The target is ribose-5-phosphate isomerase B from Actinomycetes: MKIAIGSDSSGHGLKDAVIAHLQESGHEVIDVGWDGAGEAEYSAHYAKQVAHLIRDEAADRGVLICGTGIGISISANKVRGIRAAVCSEPFTAKHTREHNGSQIIAFGAFVVAPEMAFAITDAFLGAEFKGGIYQERFEIIAGIEAEEARV

The starting binder is an antibody Fv, numbered sequentially along each chain: VH: EVQLVQSGAEVKKPGASVKVSCKASGYTKDIQRIHWVRQAPGQGLEWIGGIYPQIGNTKYRQKFQGRVTMTADTSTSTVYMELSSLRSEDTAVYYCARVPDYYYDPTDHYALDVWGQGTLVTVSS VL: DVQVTQSPSSLSASVGDRVTITCRSSQSTDDPFRYVDLSWYLHKPGKAPQLLIYEISNRASGVPDRFSGSGSGTDFTLTISSLQPEDFATYYCMQYSGGTNTFGQGTKVEIK

Modelled complex:
């Protein structure tokens, strides 16, 4: 699976650990930064890059990391057609994919240890959208997004 | 104001290659996604492919896969499109255009908002 | 590959007329994992194309309010509420999906 991953400076160390885990699991990883050199951009910058790779179908799923995961997830959700969820344990990571059709998960380097980040990521990547009644719920969310884009 | 300036007209023989440049100016940051579109005489617009220089991602229309290569030189804010194994039906005006996918700009869409002036490529013996 | 078909292929109109051009895609926008966008362009011979509408209904900067876009699913419409002399051109829709773009075949708007 192709995985796009990004972080701000707060998430950089945890991002590197998650990359190694994903590669050991046989995934191809597209790392959008921050690469540890120079001044990091704001978390929204990396969120947009990951989100656009998902919209381009250049990556299958995304992972975003900052201090808490919250700001970087909110930023990704501003990209039209993108659903990102903050997950601090594997139950919500599986659930958000199965029920909400999320393409991106986020978590915080101040919130989860590397072993938990691996568990969260594995649960998300091992799950698929269930369709059926969840398709109807998705269409309501997509309807809100479409309505709000019309200024 | 962002501008895209393309290299000049080219005349090529069948079987040759052509490399068209597209230089961006007026950016305060890195160059963004650049797409290439052509119009053959009497035909409509045809998308060729696109490049995302910062991550090295390229996407080509299937019809051009194997004959087109898009590259970028971020130090000069220049993107290149090279089309090989030219045929007479490749005679066209080639345009570069941008997507305003600049990460600091709140406007975010996939439409082509700024276009180069076009480069005529003529393939004839 | 996605097919995008415009209707009509050409039309004749007078200054002040209301003009409607339609665009139909072979690919729907109801897939939760595939983002689809539709944009409209104006093209005159010897000039570069000009963006009119992005994301179905948003006017690009500097585009007059006589231009409007609408639609959903597979069917999209460009409307020119009152045709002006500078509006005689060929119009294209373009669909974005999965990192690729597909133009419609074009609609030529000619002076009557």
């Amino acid at each position: 699976m192709k995985i796009a991953i990004g972080s701000d400076s707060s998430g950089h160390g945890l991002k590197d650990a998650v990359i190694a885990h994903l590669q050991e699991s046989g995934h191809e990883v597209i790392d959008v930064g921050w690469d540890g050199a120079g001044e990091a951009e704001y978390s929204a910058h990396y969120a947009k890059q990951v989100a656009h790779l998902i919209r381009d179908e250049a990556a299958d799923r995304g992972v975003l990391i900052c201090g808490t995961g919250i700001g970087i997830s909110i930023s990704a959700n501003k990209v039209r057609g993108i659903r990102a969820a903050v997950c601090s344990e594997p139950f919500t990571a599986k659930h958000t994919r199965e029920h909400n059709g999320s393409q991106i998960i986020a978590f915080g380097a101040f919130v989860v240890a590397p072993e938990m980040a691996f568990a969260i990521t594995d649960a998300f990547l091992g799950a698929e959208f269930k369709g059926g009644i969840y398709q109807e719920r998705f269409e309501i969310i997509a309807g809100i997004e479409a309505e709000e884009a019309r200024v | 104001e962002v501008q895209l300036v393309q290299s000049g007209a080219e005349v090529k023989k069948p079987g040759a290659s052509v490399k068209v440049s597209c230089k961006a100016s007026g950016y305060t940051k890195d160059i963004q996604r650049i797409h290439w579109v052509r119009q053959a005489p009497g035909q409509g617009l045809e998308w060729i492919g696109g490049i995302y220089p910062q991550i090295g991602n390229t996407k080509y229309r299937q019809k051009f896969q194997g004959r087109v290569t898009m590259t970028a030189d971020t130090s000069t804010s220049t993107v290149y499109m090279e089309l090989s194994s030219l045929r007479s039906e490749d005679t066209a005006v080639y345009y570069c255009a941008r997507v305003p996918d600049y990460y600091y700009d709140p406007t975010d869409h996939y439409a082509l908002d700024v276009w180069g002036q076009g480069t005529l490529v003529t393939v004839s013996s | 590959d996605v097919q995008v078909t415009q209707s009509p292929s050409s039309l004749s109109a007078s200054v002040g007329d209301r003009v409607t051009i339609t665009c139909r895609s072979s690919q729907s926008t109801d897939d939760p994992f595939r983002y689809v966008d539709l944009s409209w362009y104006l093209h005159k011979p010897g000039k570069a194309p000009q963006l009119l509408i992005y994301e179905i209904s948003n006017r690009a900067s500097g585009v007059p309010d006589r231009f409007s876009g609408s639609g959903s699913g597979t069917d999209f419409t460009l409307t020119i509420s009152s045709l002006q002399p500078e509006d005689f051109a060929t119009y294209y829709c373009m669909q974005y999906s999965g990192g690729t773009n597909t133009f419609g075949q074009g609609t030529k708007v000619e002076i009557k």

All structures and binding effects described here are computed predictions, not measurements.

Trial 1 makes the CDR-H3 replacement VH Y103F, which is predicted to strengthen binding. Tyrosine rests against target His45, while phenylalanine also reaches Gln49, suggesting that this helix surface suits a ring without a hydroxyl. Elsewhere, VH Lys29 gains a salt bridge to target Glu41. This design becomes the running best.

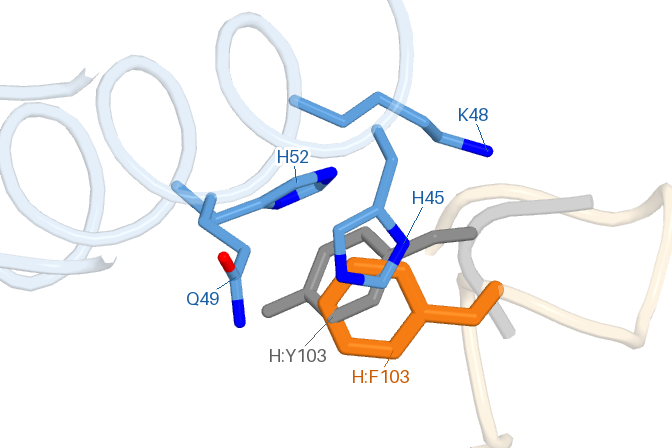
VH Y103F, with the old side chain gray, the new one orange, and target His45, Lys48, Gln49 and His52 blue. In every panel, a dashed line is a polar contact in that particular model; the text follows the consensus of the predictions, so the two can differ.

With VH R33F in place in trial 2, predicted binding is far weaker than for the running best. This CDR-H1 arginine forms a salt bridge with target Asp56, which an uncharged ring cannot supply. No reliable pose emerges, and the arginine stays.

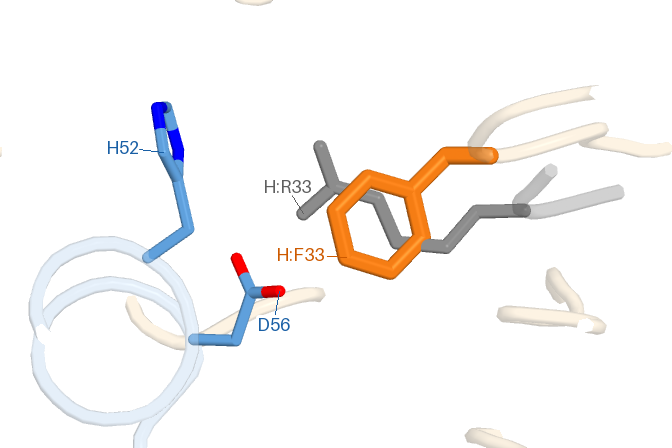
VH R33F beside target His52 and Asp56.

Trial 3 alters the binder by VH Y110L, and its modelled grip loosens greatly. The CDR-H3 tyrosine hydrogen-bonds to target His52 and lies against His52, Arg55 and Asp56. Leucine lacks both ring and hydroxyl, a plausible cause, although its placement is uncertain. It is dropped.

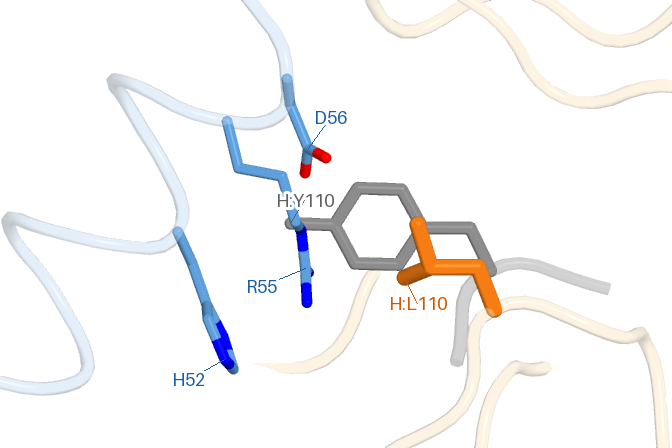
VH Y110L with target His52, Arg55 and Asp56.

In trial 4, VH R33H is computed to be highly unfavorable. Histidine is shorter than arginine and mostly neutral, and the complex cannot be placed with confidence. Both rejected replacements here point to a need for the salt bridge with target Asp56.

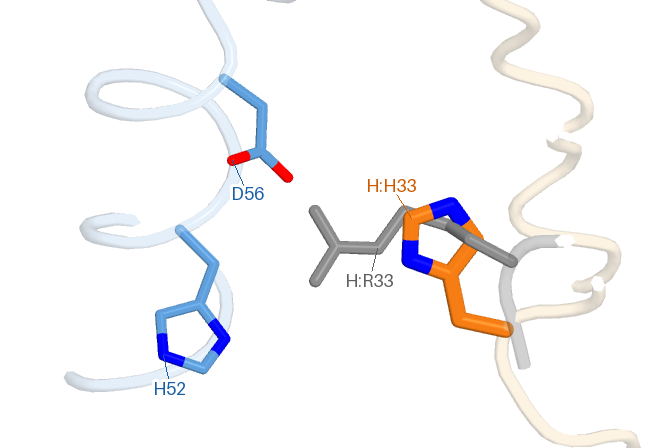
VH R33H near target His52 and Asp56.

Carrying VL P32Y and VL G99N in trial 5, the modelled complex appears far less stable than the running best. In CDR-L1, Pro32 nestles against target Phe129, Gln135 and Phe138, while Gly99 in CDR-L3 shares a backbone hydrogen bond with target Asp56. Proline and glycine both shape loops, but with two changes and no trustworthy pose, neither can be singled out. The pair is discarded.

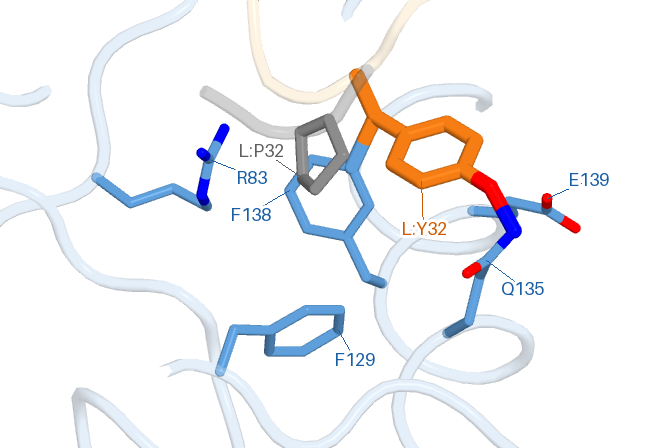
VL P32Y among target Arg83, Phe129, Gln135 and Phe138.

From what the model says of trial 6, VL F33N likely diminishes binding sharply. The CDR-L1 phenylalanine lies among target Arg97, Gly101, Gln103 and Phe129, whereas asparagine touches only Phe138. A small polar amide probably cannot fill the space against these target residues, so the ring remains.

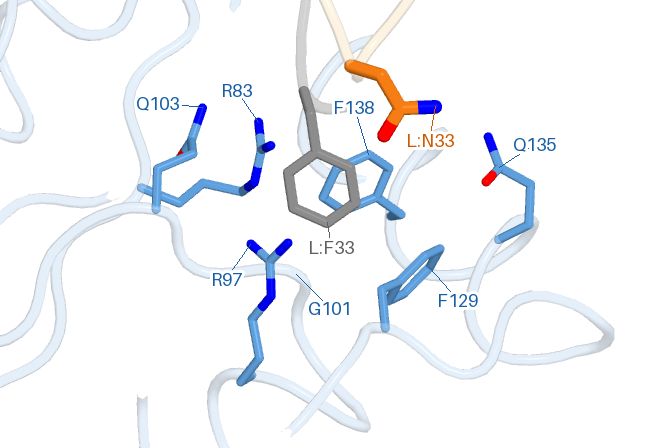
VL F33N with target Arg97, Gly101, Gln103, Phe129 and Phe138.

Trial 7 combines VH Y102T in CDR-H3 with VL Y35F in CDR-L1, which together are predicted to weaken binding greatly. Threonine keeps the backbone hydrogen bond to target Lys48 but gives up packing against Lys48 and His52. Phenylalanine touches target Arg55 and now Arg80, but loses tyrosine's hydrogen bond to Arg55. VH Tyr110 also loses its hydrogen bonds to target His52. Either replacement could be responsible, and neither is kept.

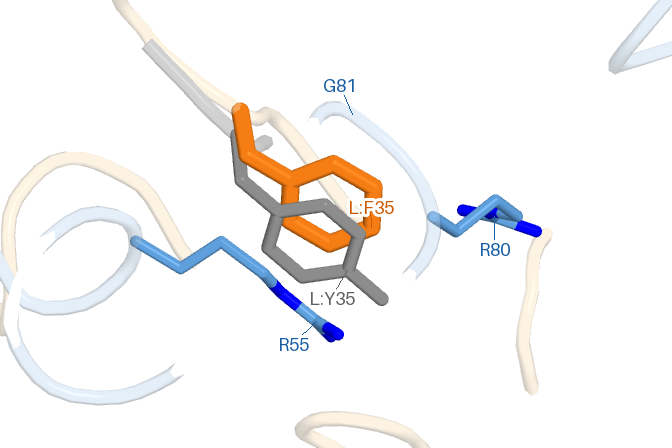
VL Y35F beside target Arg55, Arg80 and Gly81.

With VL T100L in place in trial 8, computed binding is much weaker than for the running best. Neither residue at this CDR-L3 position steadily touches the target. However, neighboring VL Gly99 loses its backbone bond to target Asp56, and VH Tyr52 leaves target Leu53, so leucine may act by shifting the loop. It is set aside.

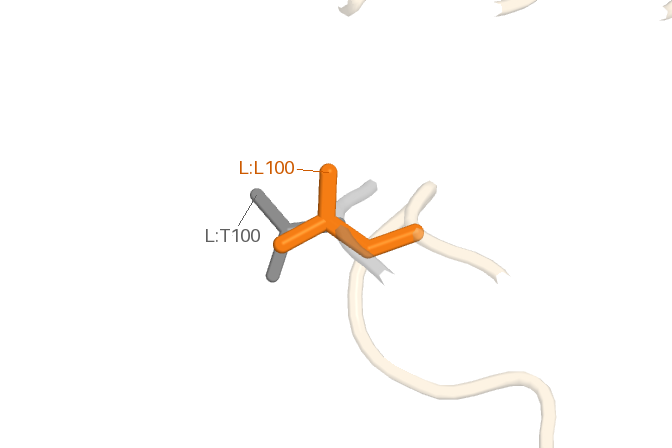
VL T100L, with no target residue close enough to draw.

Trial 9 alters the binder by VH Y102D, and its predicted grip loosens. Like threonine, aspartate preserves the backbone bond to target Lys48 without packing against Lys48 or His52. Even near a lysine, negative charge seems a poor exchange for a broad ring. Tyrosine stays.

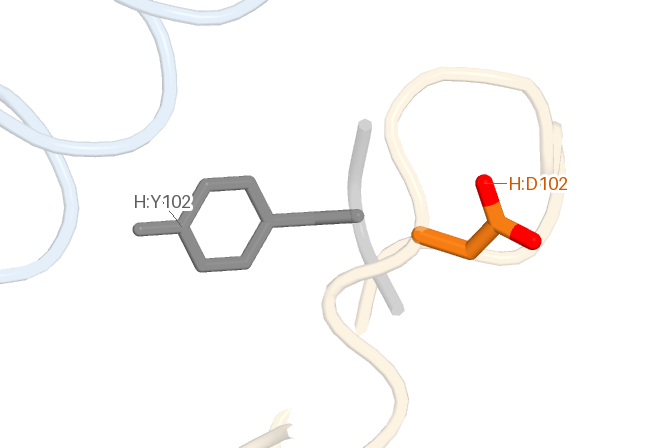
VH Y102D, with the old binder laid onto the new pose and no target residue near enough to draw.

In trial 10, VH Y110R is predicted to be unfavorable. Arginine retains a hydrogen bond to target His52 and adds a salt bridge to Asp56, but brings positive charge close to Arg55. Meanwhile, VH Arg33 loses its own bridge to target Asp56. Repulsion and competition may outweigh the new pairing, and the replacement is rejected.

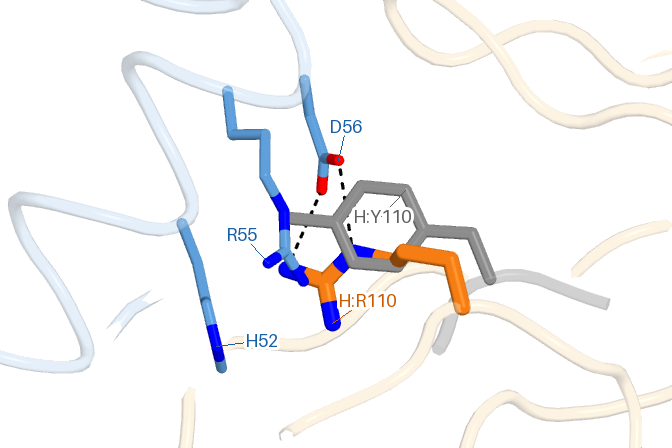
VH Y110R alongside target His52, Arg55 and Asp56.

Carrying VH Y104K in trial 11, the modelled complex appears far more stable than the running best. Neither side chain at this CDR-H3 position makes a lasting target contact, so direct contacts do not explain the gain. Elsewhere, VH Arg33 and VH Tyr52 gain hydrogen bonds to target Asp56, and VH Ile31 meets target Val32, while some other contacts lapse. The interface may be settling differently. This design becomes the running best.

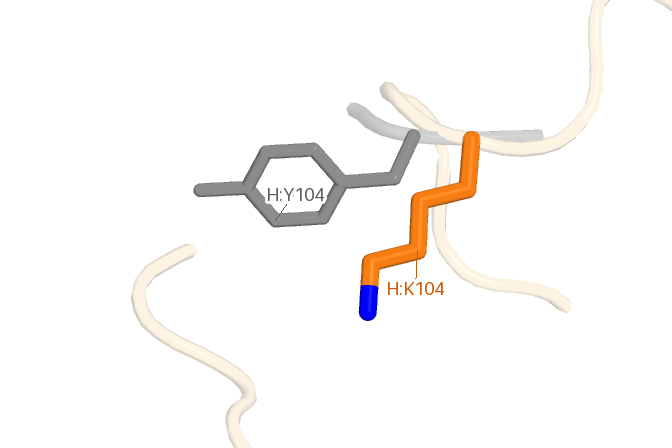
VH Y104K, with no target residue within drawing range.

According to the model, VH F103Y with VH Y110K in trial 12 likely diminishes binding. The restored Tyr103 keeps contact with target His45 but loses Lys48 and Gln49. VH Lys110 behaves much as arginine did, pairing with target Asp56 close to the like charge of Arg55, while VH Arg33 loses its salt bridge. The two effects cannot be separated, and both replacements are dropped.

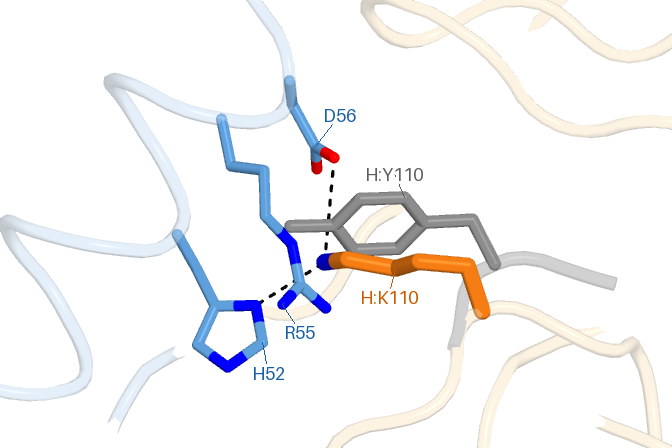
VH Y110K near target His52, Arg55 and Asp56.

Trial 13 makes the CDR-H3 replacement VH Y110Q, which is predicted to weaken binding greatly. Tyrosine here hydrogen-bonds to target His52 and Arg55 and also touches Asp56, while glutamine merely leans on Arg55. Avoiding positive charge is apparently not enough without the ring's shape and bonding, so tyrosine remains.

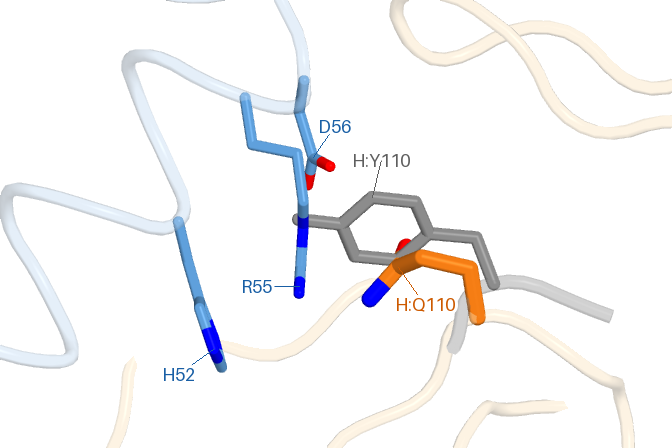
VH Y110Q beside target His52, Arg55 and Asp56.

With VL D30N and VL T100R in place in trial 14, predicted binding is stronger than for the running best. In CDR-L1, Asn30 hydrogen-bonds to target Glu139, where aspartate had no steady partner. VL Arg100, like threonine before it, has no persistent target contact. Elsewhere, VH Tyr102 gains packing against target Lys48 and Gln49. This trial alone cannot divide the credit, and both replacements enter the running best.

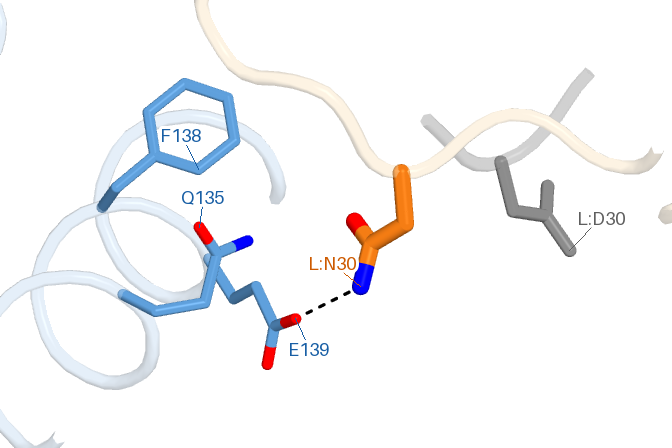
VL D30N with target Gln135, Phe138 and Glu139, the old binder laid onto the new pose.

Trial 15 alters the binder by VH Y110K and VL Y96A, and its computed grip loosens greatly. Lysine trades tyrosine's hydrogen bonds for a salt bridge to target Asp56, again near positive Arg55. In CDR-L3, alanine removes the hydrogen bond from VL Tyr96 to target Asp56. Both changes may contribute, and neither is retained.

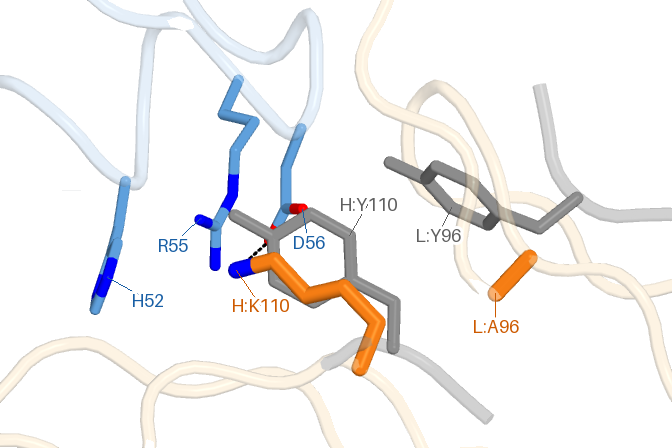
VH Y110K and VL Y96A around target His52, Arg55 and Asp56.

In trial 16, VL N30D has essentially no predicted effect. The hydrogen bond to target Glu139 disappears at little apparent cost. This suggests that VL Arg100 supplies much of the gain in trial 14, though its contacts do not show how. The running best stays unchanged, keeping VL Asn30.

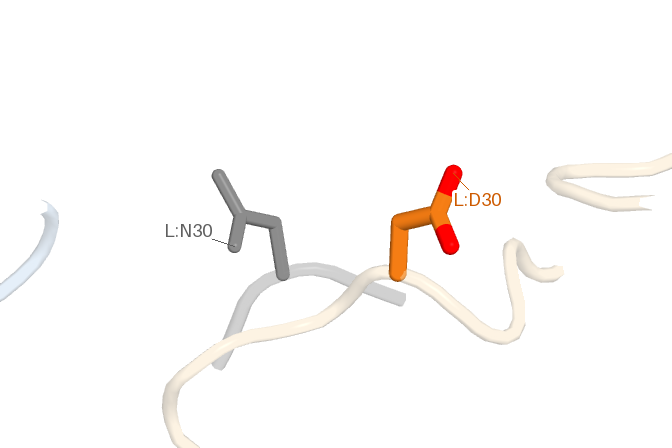
VL N30D, with the old binder laid onto the new pose and no target residue close enough to show.

The overall best is the trial 14 design, which carries VH Y103F, VH Y104K, VL D30N and VL T100R and is predicted to bind far better than the start, with a confidently modelled interface: VH: EVQLVQSGAEVKKPGASVKVSCKASGYTKDIQRIHWVRQAPGQGLEWIGGIYPQIGNTKYRQKFQGRVTMTADTSTSTVYMELSSLRSEDTAVYYCARVPDYFKDPTDHYALDVWGQGTLVTVSS VL: DVQVTQSPSSLSASVGDRVTITCRSSQSTNDPFRYVDLSWYLHKPGKAPQLLIYEISNRASGVPDRFSGSGSGTDFTLTISSLQPEDFATYYCMQYSGGRNTFGQGTKVEIK

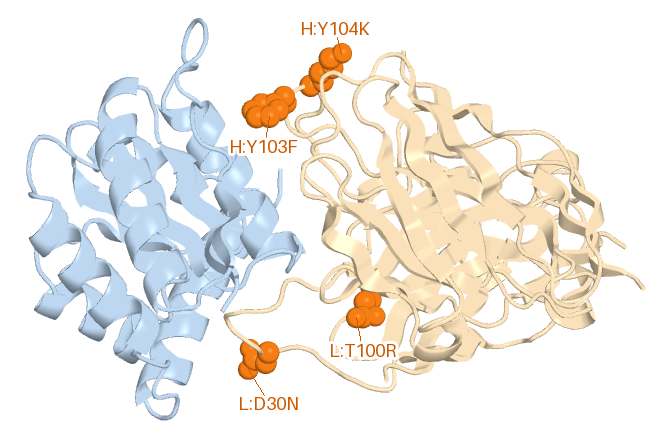
The whole final complex, with the target pale blue, the binder pale orange and the side chains that differ from the start as orange spheres.

The predictions favor a binder built around the target helix running from His45 to Asp56. Target Asp56 prefers a long cation at VH 33, and the patch of His52, Arg55 and Asp56 prefers tyrosine at VH 110, which both packs and hydrogen-bonds. Aromatic rings at VH 102 and VH 103 cover the adjoining turns, with phenylalanine favored at 103. VL Tyr35 and VL Tyr96 add hydrogen bonds to this helix, although neither is tested alone. A second patch, around target Phe129, favors the bulky ring of VL Phe33, with VL Pro32 packed alongside.

Away from direct contact, the predictions favor lysine at VH 104 and probably arginine at VL 100, while VL 30 accepts asparagine or aspartate. They argue against removing the charge at VH 33, shrinking the contacting rings to small polar groups, placing leucine at VL 100, or trading VH Tyr110 for an aliphatic, amide or positive side chain, even one that gains a salt bridge.